# A minibinder against the twitching motility protein PilT

The surface that this binder covers is an acidic loop with a proline in it, together with the helices nearby, which offer aromatic side chains and a mixture of charges. The target is the twitching motility protein PilT from Sphingomonadaceae, possibly just one domain of it. All structures and outcomes here are computed, and none has been tested in the laboratory.

Target sequence: MKLIIDTHIMLWWLDDDSRLSRRSRAVIADPENCVLVSQVSLWEIAIKHRVGKLHVGPADIFPRLAEFGFELLPLANAHLFALERLQVLHGDPFDHLLLAQAVHEKAVMMSADRIMQQYGVPCLPA

Starting binder, 63 residues: MKTPLERLREQYRKGNYGAVRRLKASYERRIKKLKKEGKIKEAEELEKELKENSKIFREVEKE

Here is the predicted structure of the unmutated complex.
């Protein structure tokens, strides 16, 4: 299965945070799954770290993603074209790009945000 | 249907050492939690599964 995890899911997995359910941990841990972290999520982290809203930045995150075999999903033009066709149900621009990537890549989305399930993308909760 | 450890061996053969480390971390975290909850027999079952694949984990750690 191709799985995109959002920023919160990625950070919670790296920290072994209890907000990830046992079921979601098993999906991420399954070595047959291609677990993707979007470049959009790393951009979100960089912004939040730069303004002091997050204590970790890309330099802390990249080596750990590589260590655990998370694949980076670059932002491509085709993802932007998919974004143009996405309905607008909420105002989070990071979420919109992640959803557009999931549509284009035909990936399952894992997110704690229940509004993500309303976009019609295959979605797993936290 | 293949078990996570059977899929682990396939990914190891493909050179996906990050995926191997990810599964190992998940087992270790689960074992620690089960021991904290007093579920010792369940923890021992997971420890046995890790031991059955200990050669793979040692080889990946050398990389």
């Amino acid at each position: 299965m191709k799985l995109i995890i959002d920023t919160h899911i990625m950070l919670w997995w790296l920290d072994d945070d209890s907000r990830l359910s046992r079921r979601s941990r098993a999906v991420i841990a399954d070595p047959e799954n291609c677990v993707l972290v979007s470049q959009v999520s790393l951009w979100e982290i960089a912004i939040k770290h730069r303004v002091g809203k997050l204590h970790v930045g890309p330099a802390d995150i990249f080596p750990r993603l590589a260590e655990f075999g998370f694949e980076l999903l670059p932002l491509a033009n085709a993802h932007l074209f998919a974004l143009e066709r996405l309905q607008v149900l909420h105002g989070d621009p990071f979420d919109h790009l992640l959803l557009a990537q999931a549509v284009h890549e035909k990936a399952v989305m894992m997110s704690a945000d229940r509004i993500m399930q309303q976009y019609g993308v295959p979605c797993l909760p936290a | 249907m293949k078990t996570p450890l059977e899929r682990l061996r396939e990914q190891y053969r493909k050179g996906n050492y990050g995926a191997v480390r990810r599964l190992k971390a998940s087992y270790e975290r689960r074992i620690k939690k089960l021991k904290k909850e007093g579920k010792i027999k369940e923890a021992e079952e997971l420890e046995k599964e890790l031991k059955e694949n200990s050669k793979i984990f040692r080889e990946v750690e050398k990389e």

Each step makes one mutation in the binder and compares the result with the incumbent, the best design so far.

## The acidic loop and its neighbours

Binder Arg7, in helix 1, rests against the target's Asp30 and Glu32 and forms salt bridges with both. What happens with phenylalanine in place of Arg7?

The variant scores far below the incumbent, and no reliable bound arrangement emerges. An aromatic ring cannot pair with carboxylates, which probably makes it a poor partner for this loop.

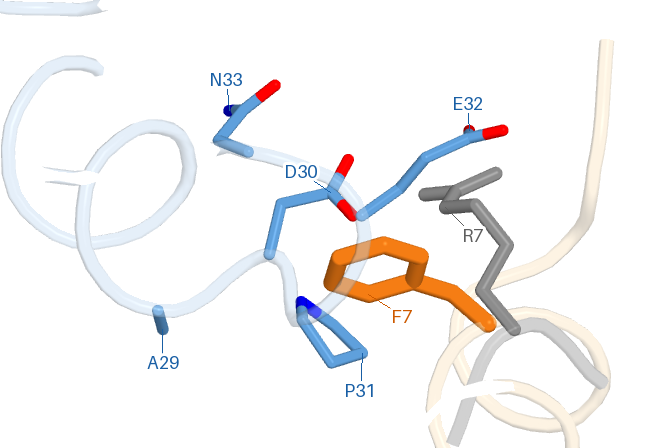
Phenylalanine in place of Arg7, overlaid on the incumbent's pose near target Asp30 and Glu32, with the old side chain gray, the new one orange and target residues blue. Each close-up shows one of several predicted models, with close polar atoms joined by dashes; some don't hold up in repeat predictions, and the text doesn't count them.

In helix 2, binder Arg29 hydrogen-bonds to the backbone of target Trp13 and touches Asp16, close to the target's like-charged Arg25 and Arg64. How does lysine in place of Arg29 fare?

It is predicted to weaken binding greatly. Lysine gains a salt bridge and a backbone hydrogen bond with target Asp16, but loses the Trp13 bond and presses against target Arg25. Positive charge alone seems insufficient.

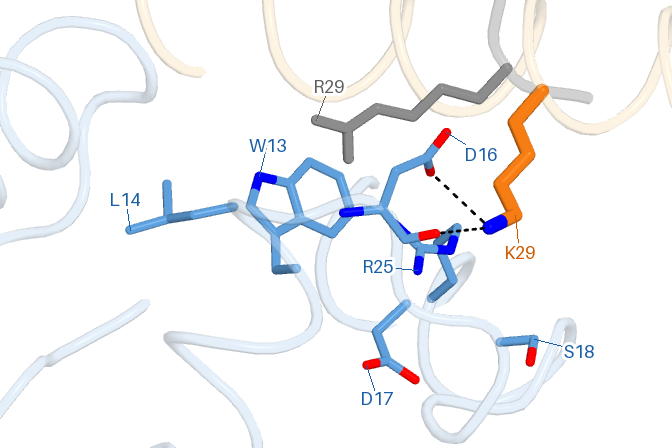
Lysine in place of Arg29, with target Trp13, Asp16 and Arg25.

Binder Ala19, also in helix 2, sits against target Pro31. What does tyrosine in place of Ala19 do?

The design scores far below the incumbent and has no dependable pose. There is probably too little room beside the proline for a large ring.

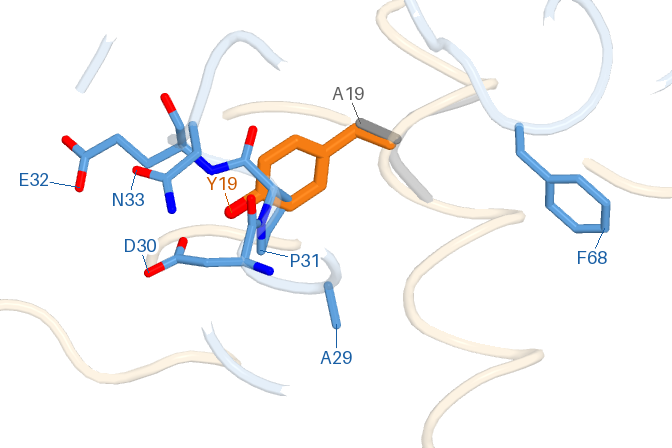
Tyrosine in place of Ala19, overlaid on the incumbent's pose near target Pro31.

One helical turn along, binder Leu23 lies against target Ala29 and Pro31. What follows from glutamine in place of Leu23?

Binding is predicted to weaken. Glutamine keeps the Pro31 contact but loses Ala29, which may be the cost. Elsewhere, binder Leu8 and Gln11 gain contacts with the loop, while Arg7 stops packing against target Asp30.

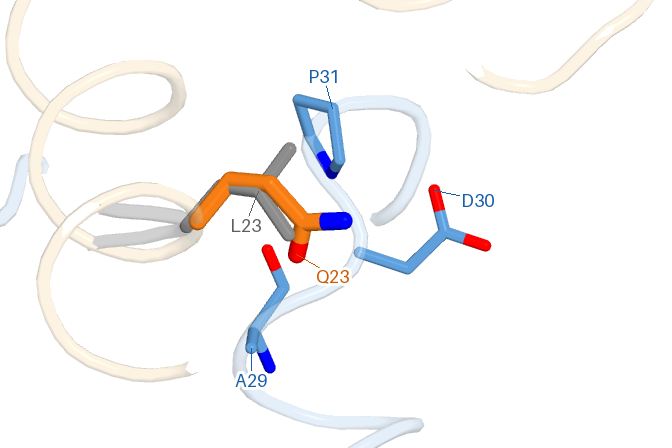
Glutamine in place of Leu23, with target Ala29 and Pro31.

## The aromatic patch and the adjoining loop

Binder Ala25, in helix 2, only grazes the target's Trp13 and Phe68. What is the effect of lysine in place of Ala25?

This variant scores above the starting design and becomes the incumbent. Lysine lies against both rings, and binder Arg29 gains a salt bridge with target Asp16. The long hydrocarbon stem of lysine likely covers aromatic surface that alanine can hardly reach.

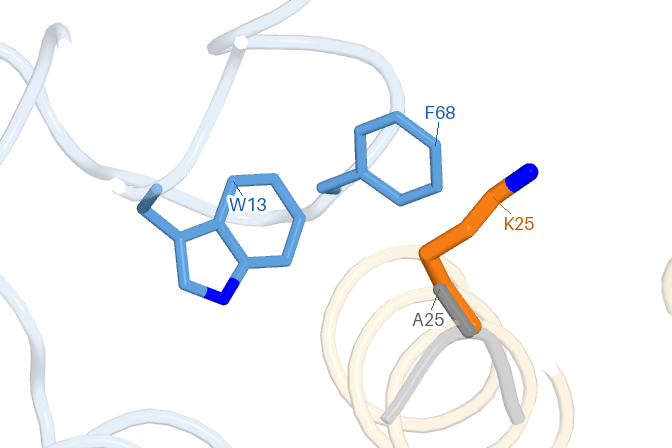
Lysine in place of Ala25, with target Trp13 and Phe68.

Binder Arg21, in helix 2, touches target Glu67 and Phe68 and hydrogen-bonds to the Glu67 backbone. What comes of isoleucine in place of Arg21?

The mutation is predicted to weaken binding. Isoleucine touches both residues and target Gly69 too, but cannot make the hydrogen bond. Binder Arg22 also gains some packing while losing its bonds to the backbone of target Asp30 and Phe68. The added packing apparently does not repay the missing bonds.

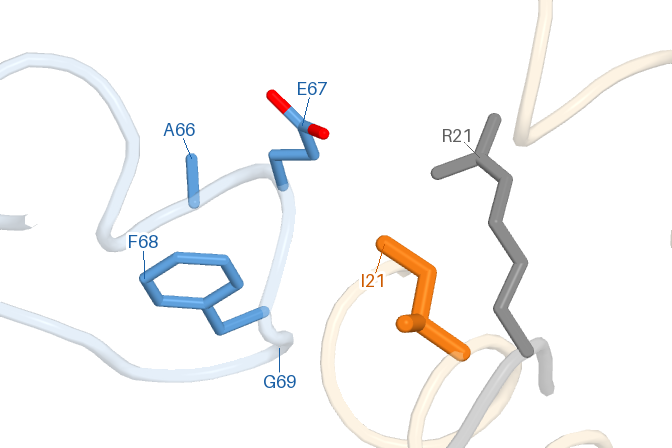
Isoleucine in place of Arg21, with target Glu67, Phe68 and Gly69.

The incumbent now carries Lys25, and its Ala19 still touches target Pro31. How does tyrosine in place of Ala19 behave in this setting?

Again it scores far below the incumbent, without a trustworthy pose. The suspected crowding evidently persists with Lys25 present.

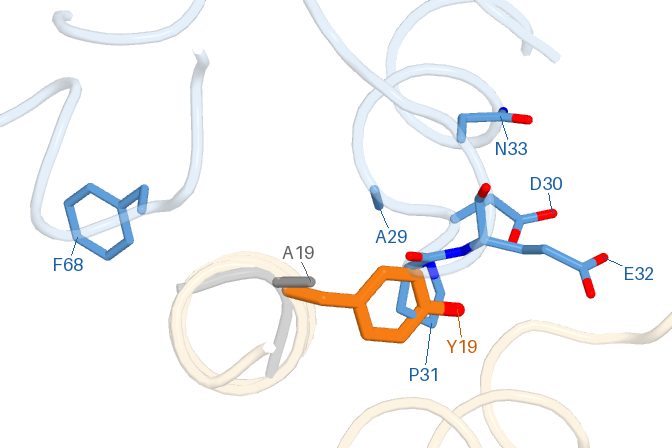
Tyrosine in place of Ala19, overlaid on the incumbent's pose beside target Asp30, Pro31 and Glu32.

Binder Leu8, in helix 1, just brushes target Pro31. What about phenylalanine in place of Leu8?

The result scores below the incumbent. The ring does settle against Pro31, but binder Arg7 loses its packing on target Asp30. The bulkier side chain may nudge helix 1, though the contacts leave the cause uncertain.

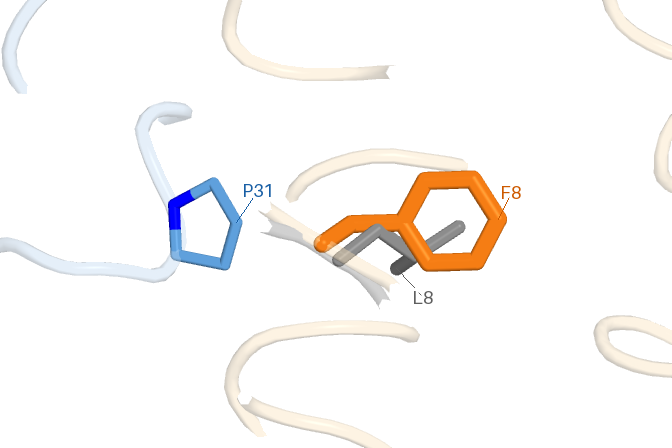
Phenylalanine in place of Leu8, with target Pro31.

## Around the target's Asp16

Binder Arg29 now hydrogen-bonds to the backbone of target Trp13 and Leu14, and both touches and forms a salt bridge with Asp16. What does lysine in place of Arg29 do here?

A large weakening of binding is predicted. Lysine bonds to the Asp16 backbone and lies against target Arg25, losing both original hydrogen bonds and the salt bridge. Binder Lys25 picks up the Trp13 bond and the Asp16 bridge, while binder Arg22 loses its bond to target Gly69. Arginine's broad guanidinium group probably reaches several acceptors in a way that lysine cannot copy.

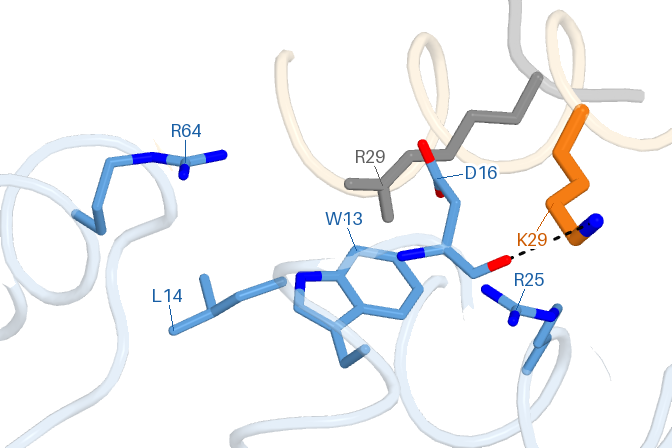
Lysine in place of Arg29, with target Trp13, Leu14, Asp16 and Arg25.

With Arg29 still engaging target Trp13, Leu14 and Asp16, how does asparagine in place of Arg29 compare?

It scores below the incumbent, though by less than lysine does. Asparagine makes only a hydrogen bond to Asp16. Binder Lys25 takes up contacts with target Leu14 and Asp16, and binder Arg22 again loses its Gly69 bond. Asparagine is likely too short for the backbone bonds, but staying clear of target Arg25 may limit the damage.

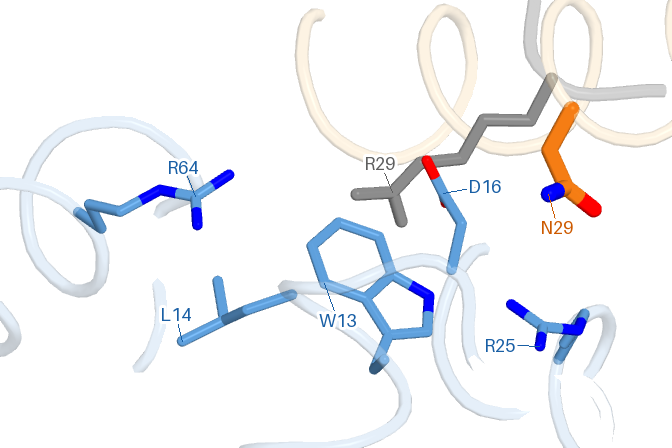
Asparagine in place of Arg29, with target Trp13, Leu14 and Asp16.

Methionine is long, flexible and uncharged. At this same site, among the bonds to target Trp13, Leu14 and Asp16, what results from methionine in place of Arg29?

The design scores far below the incumbent. Methionine touches target Asp16 and Arg25 without any polar bond, although binder Lys25 bridges to Asp16. Every replacement here gives up this position's hydrogen bond to the Trp13 backbone, a plausible shared cause.

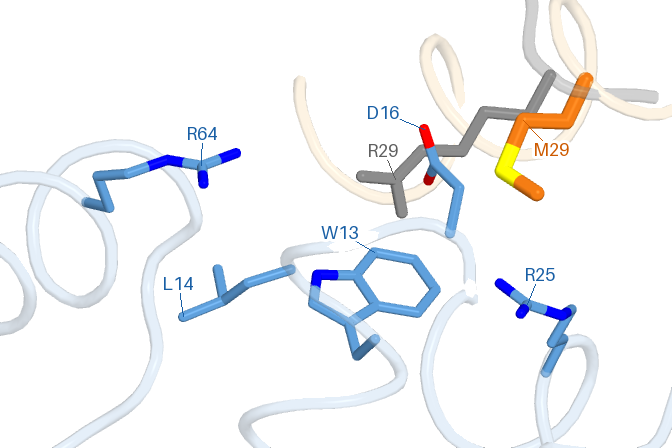
Methionine in place of Arg29, with target Trp13, Asp16 and Arg25.

## Along the target from Ile28 to Asn33

Binder Leu23 still rests on target Ala29 and Pro31. What does asparagine in place of Leu23 bring?

It scores about level with the incumbent, so leucine stays. Asparagine touches Pro31 and hydrogen-bonds to the Ala29 backbone, which may substitute for leucine's packing there. Binder Arg7 loses its packing on target Asp30 here too, so that loss alone need not lower a design's standing.

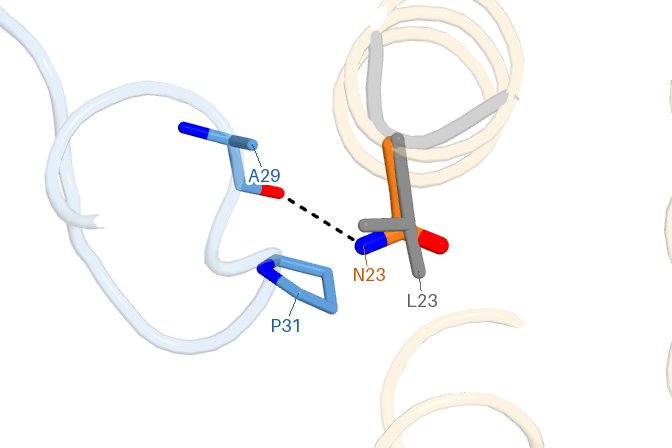
Asparagine in place of Leu23, with target Ala29 and Pro31.

Binder Arg22, in helix 2, lies against target Trp13, Ile28, Phe68 and Phe70, and hydrogen-bonds to the backbone of Ile28, Asp30, Asn33, Phe68 and Gly69. What happens with leucine in place of Arg22?

The variant scores far below the incumbent, and its placement on the target becomes uncertain. Leucine might suit the hydrophobic walls of this site, but it has no side-chain donors for the backbone carbonyls. That network probably anchors the binder.

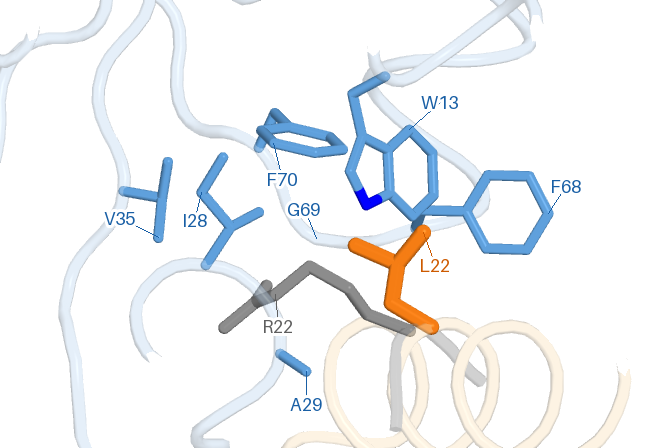
Leucine in place of Arg22, overlaid on the incumbent's pose among target Trp13, Ile28, Phe68 and Phe70.

In the incumbent, Arg7 touches target Asp30 and Glu32, with a salt bridge to Asp30 only. How does lysine in place of Arg7 fare?

It is predicted to strengthen binding, and this variant becomes the incumbent. Lysine keeps those contacts and adds target Pro31, while binder Lys2 gains a salt bridge with Glu32. The slimmer side chain may fit the loop more closely while retaining the positive charge.

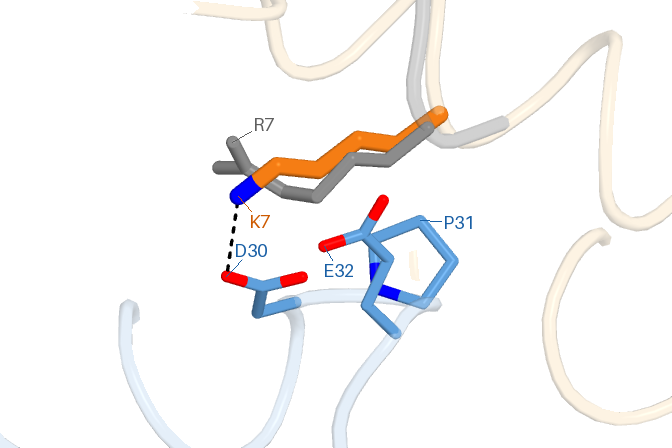
Lysine in place of Arg7, with target Asp30, Pro31 and Glu32.

Next door, binder Leu8 makes only glancing contact with target Pro31. What is the effect of methionine in place of Leu8?

The design scores above the incumbent and replaces it, carrying Lys7, Met8 and Lys25 forward. Methionine also hardly touches Pro31, so the contacts do not explain the gain.

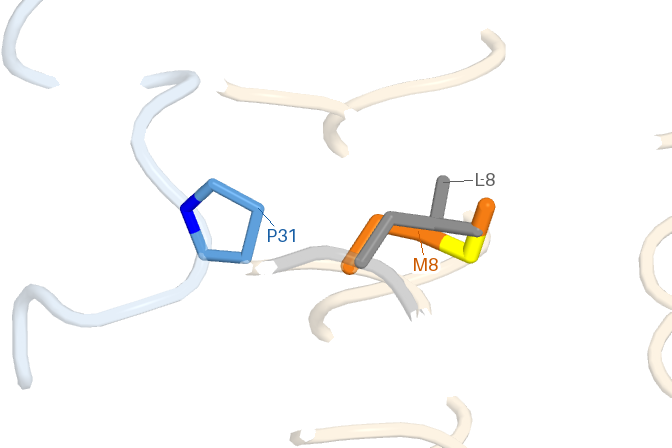
Methionine in place of Leu8, with target Pro31.

Binder Lys7 now lies along target Asp30, Pro31 and Glu32 and forms salt bridges with both acids. What follows from tyrosine in place of Lys7?

It scores far below the incumbent and yields no convincing pose. As with phenylalanine, an uncharged ring probably cannot stand in for a flexible cation on this loop.

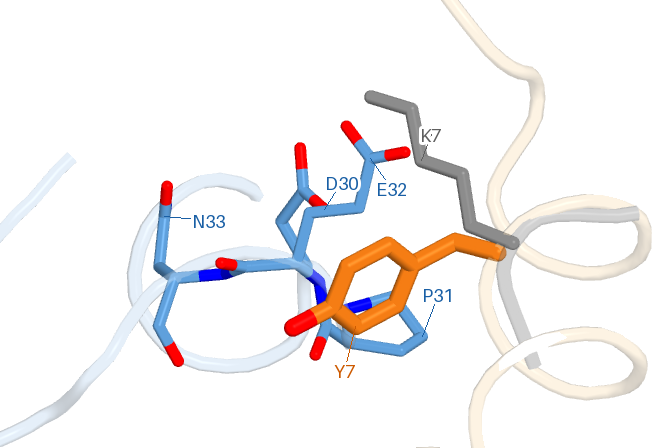
Tyrosine in place of Lys7, overlaid on the incumbent's pose near target Asp30, Pro31 and Glu32.

## The face beneath binder helix 2

Binder Lys25 covers target Trp13 and Phe68. What does arginine in place of Lys25 change?

Predicted binding is essentially unchanged, and lysine is kept. Arginine lies against the same rings, suggesting that either long, basic side chain serves.

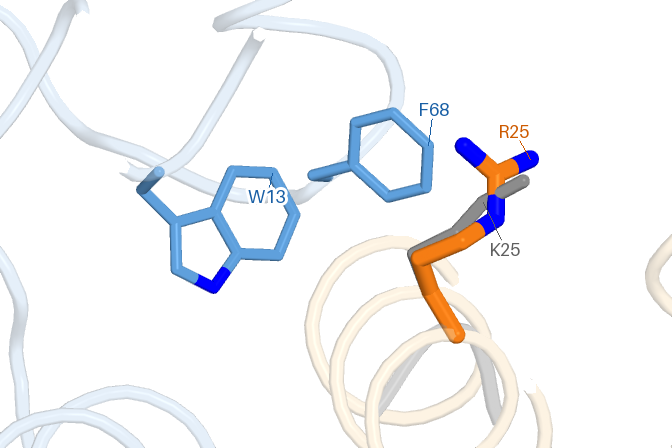
Arginine in place of Lys25, with target Trp13 and Phe68.

Returning to binder Leu23 and its contacts with target Ala29 and Pro31, how does valine in place of Leu23 do?

It scores below the incumbent. The shorter valine reaches only Pro31, and binder Lys7 stops packing against target Asp30. Valine and glutamine both lose target Ala29, whereas leucine and asparagine engage it, so that contact seems to matter more than hydrophobicity.

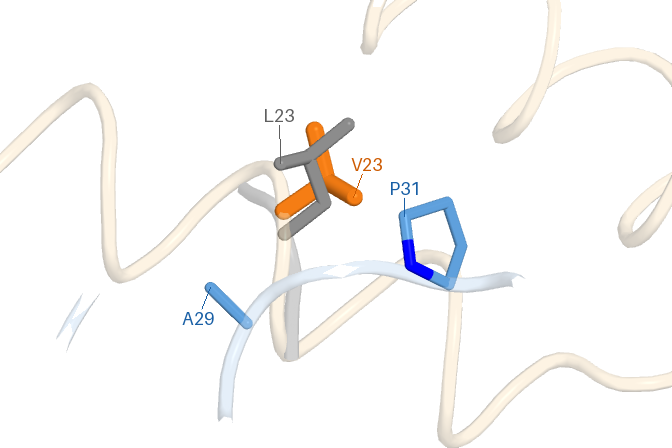
Valine in place of Leu23, with target Ala29 and Pro31.

Binder Arg21 still touches target Glu67 and Phe68 and bonds to the Glu67 backbone. What comes of lysine in place of Arg21?

Binding is predicted to weaken. Lysine keeps the packing but, like isoleucine, lacks the hydrogen bond, the likely common problem. Binder Lys25 gains a bridge to target Asp16, but binder Arg22 loses its packing on Ile28, Leu23 loses Ala29, and Arg29 loses its bond to Leu14.

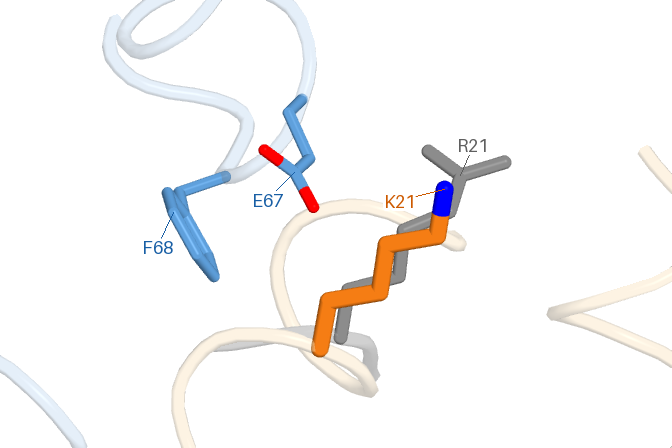
Lysine in place of Arg21, with target Glu67 and Phe68.

## The whole interface

The best design has lysine in place of Arg7, methionine in place of Leu8 and lysine in place of Ala25. It scores far above the starting binder, and its interface is predicted with confidence.

Final sequence: MKTPLEKMREQYRKGNYGAVRRLKKSYERRIKKLKKEGKIKEAEELEKELKENSKIFREVEKE

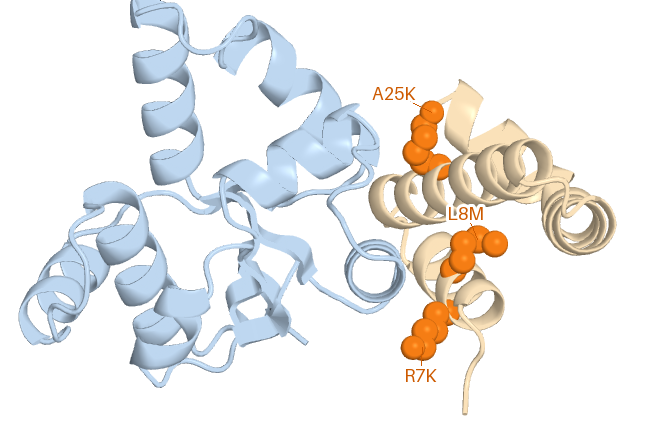
The final complex, with the target pale blue, the binder pale orange and the side chains that differ from the start as orange spheres.

The predictions favor arginine at binder positions 22, 29 and 21, where it hydrogen-bonds to the target's backbone: in the site lined by Ile28 and Phe70, at Trp13 and Leu14, and at Glu67, respectively. They also favor lysine at position 7 against the target's Asp30 and Glu32, and lysine or arginine at 25 across its Trp13 and Phe68. Around target Pro31, they prefer a small alanine at 19, methionine at 8 for reasons that remain unclear, and a residue at 23 that also engages target Ala29, such as leucine or asparagine.

The changes to avoid, on these predictions, are aromatic rings at binder positions 7, 8 and 19, and any loss of the arginines' backbone hydrogen bonds, even when the replacement keeps the charge or adds packing.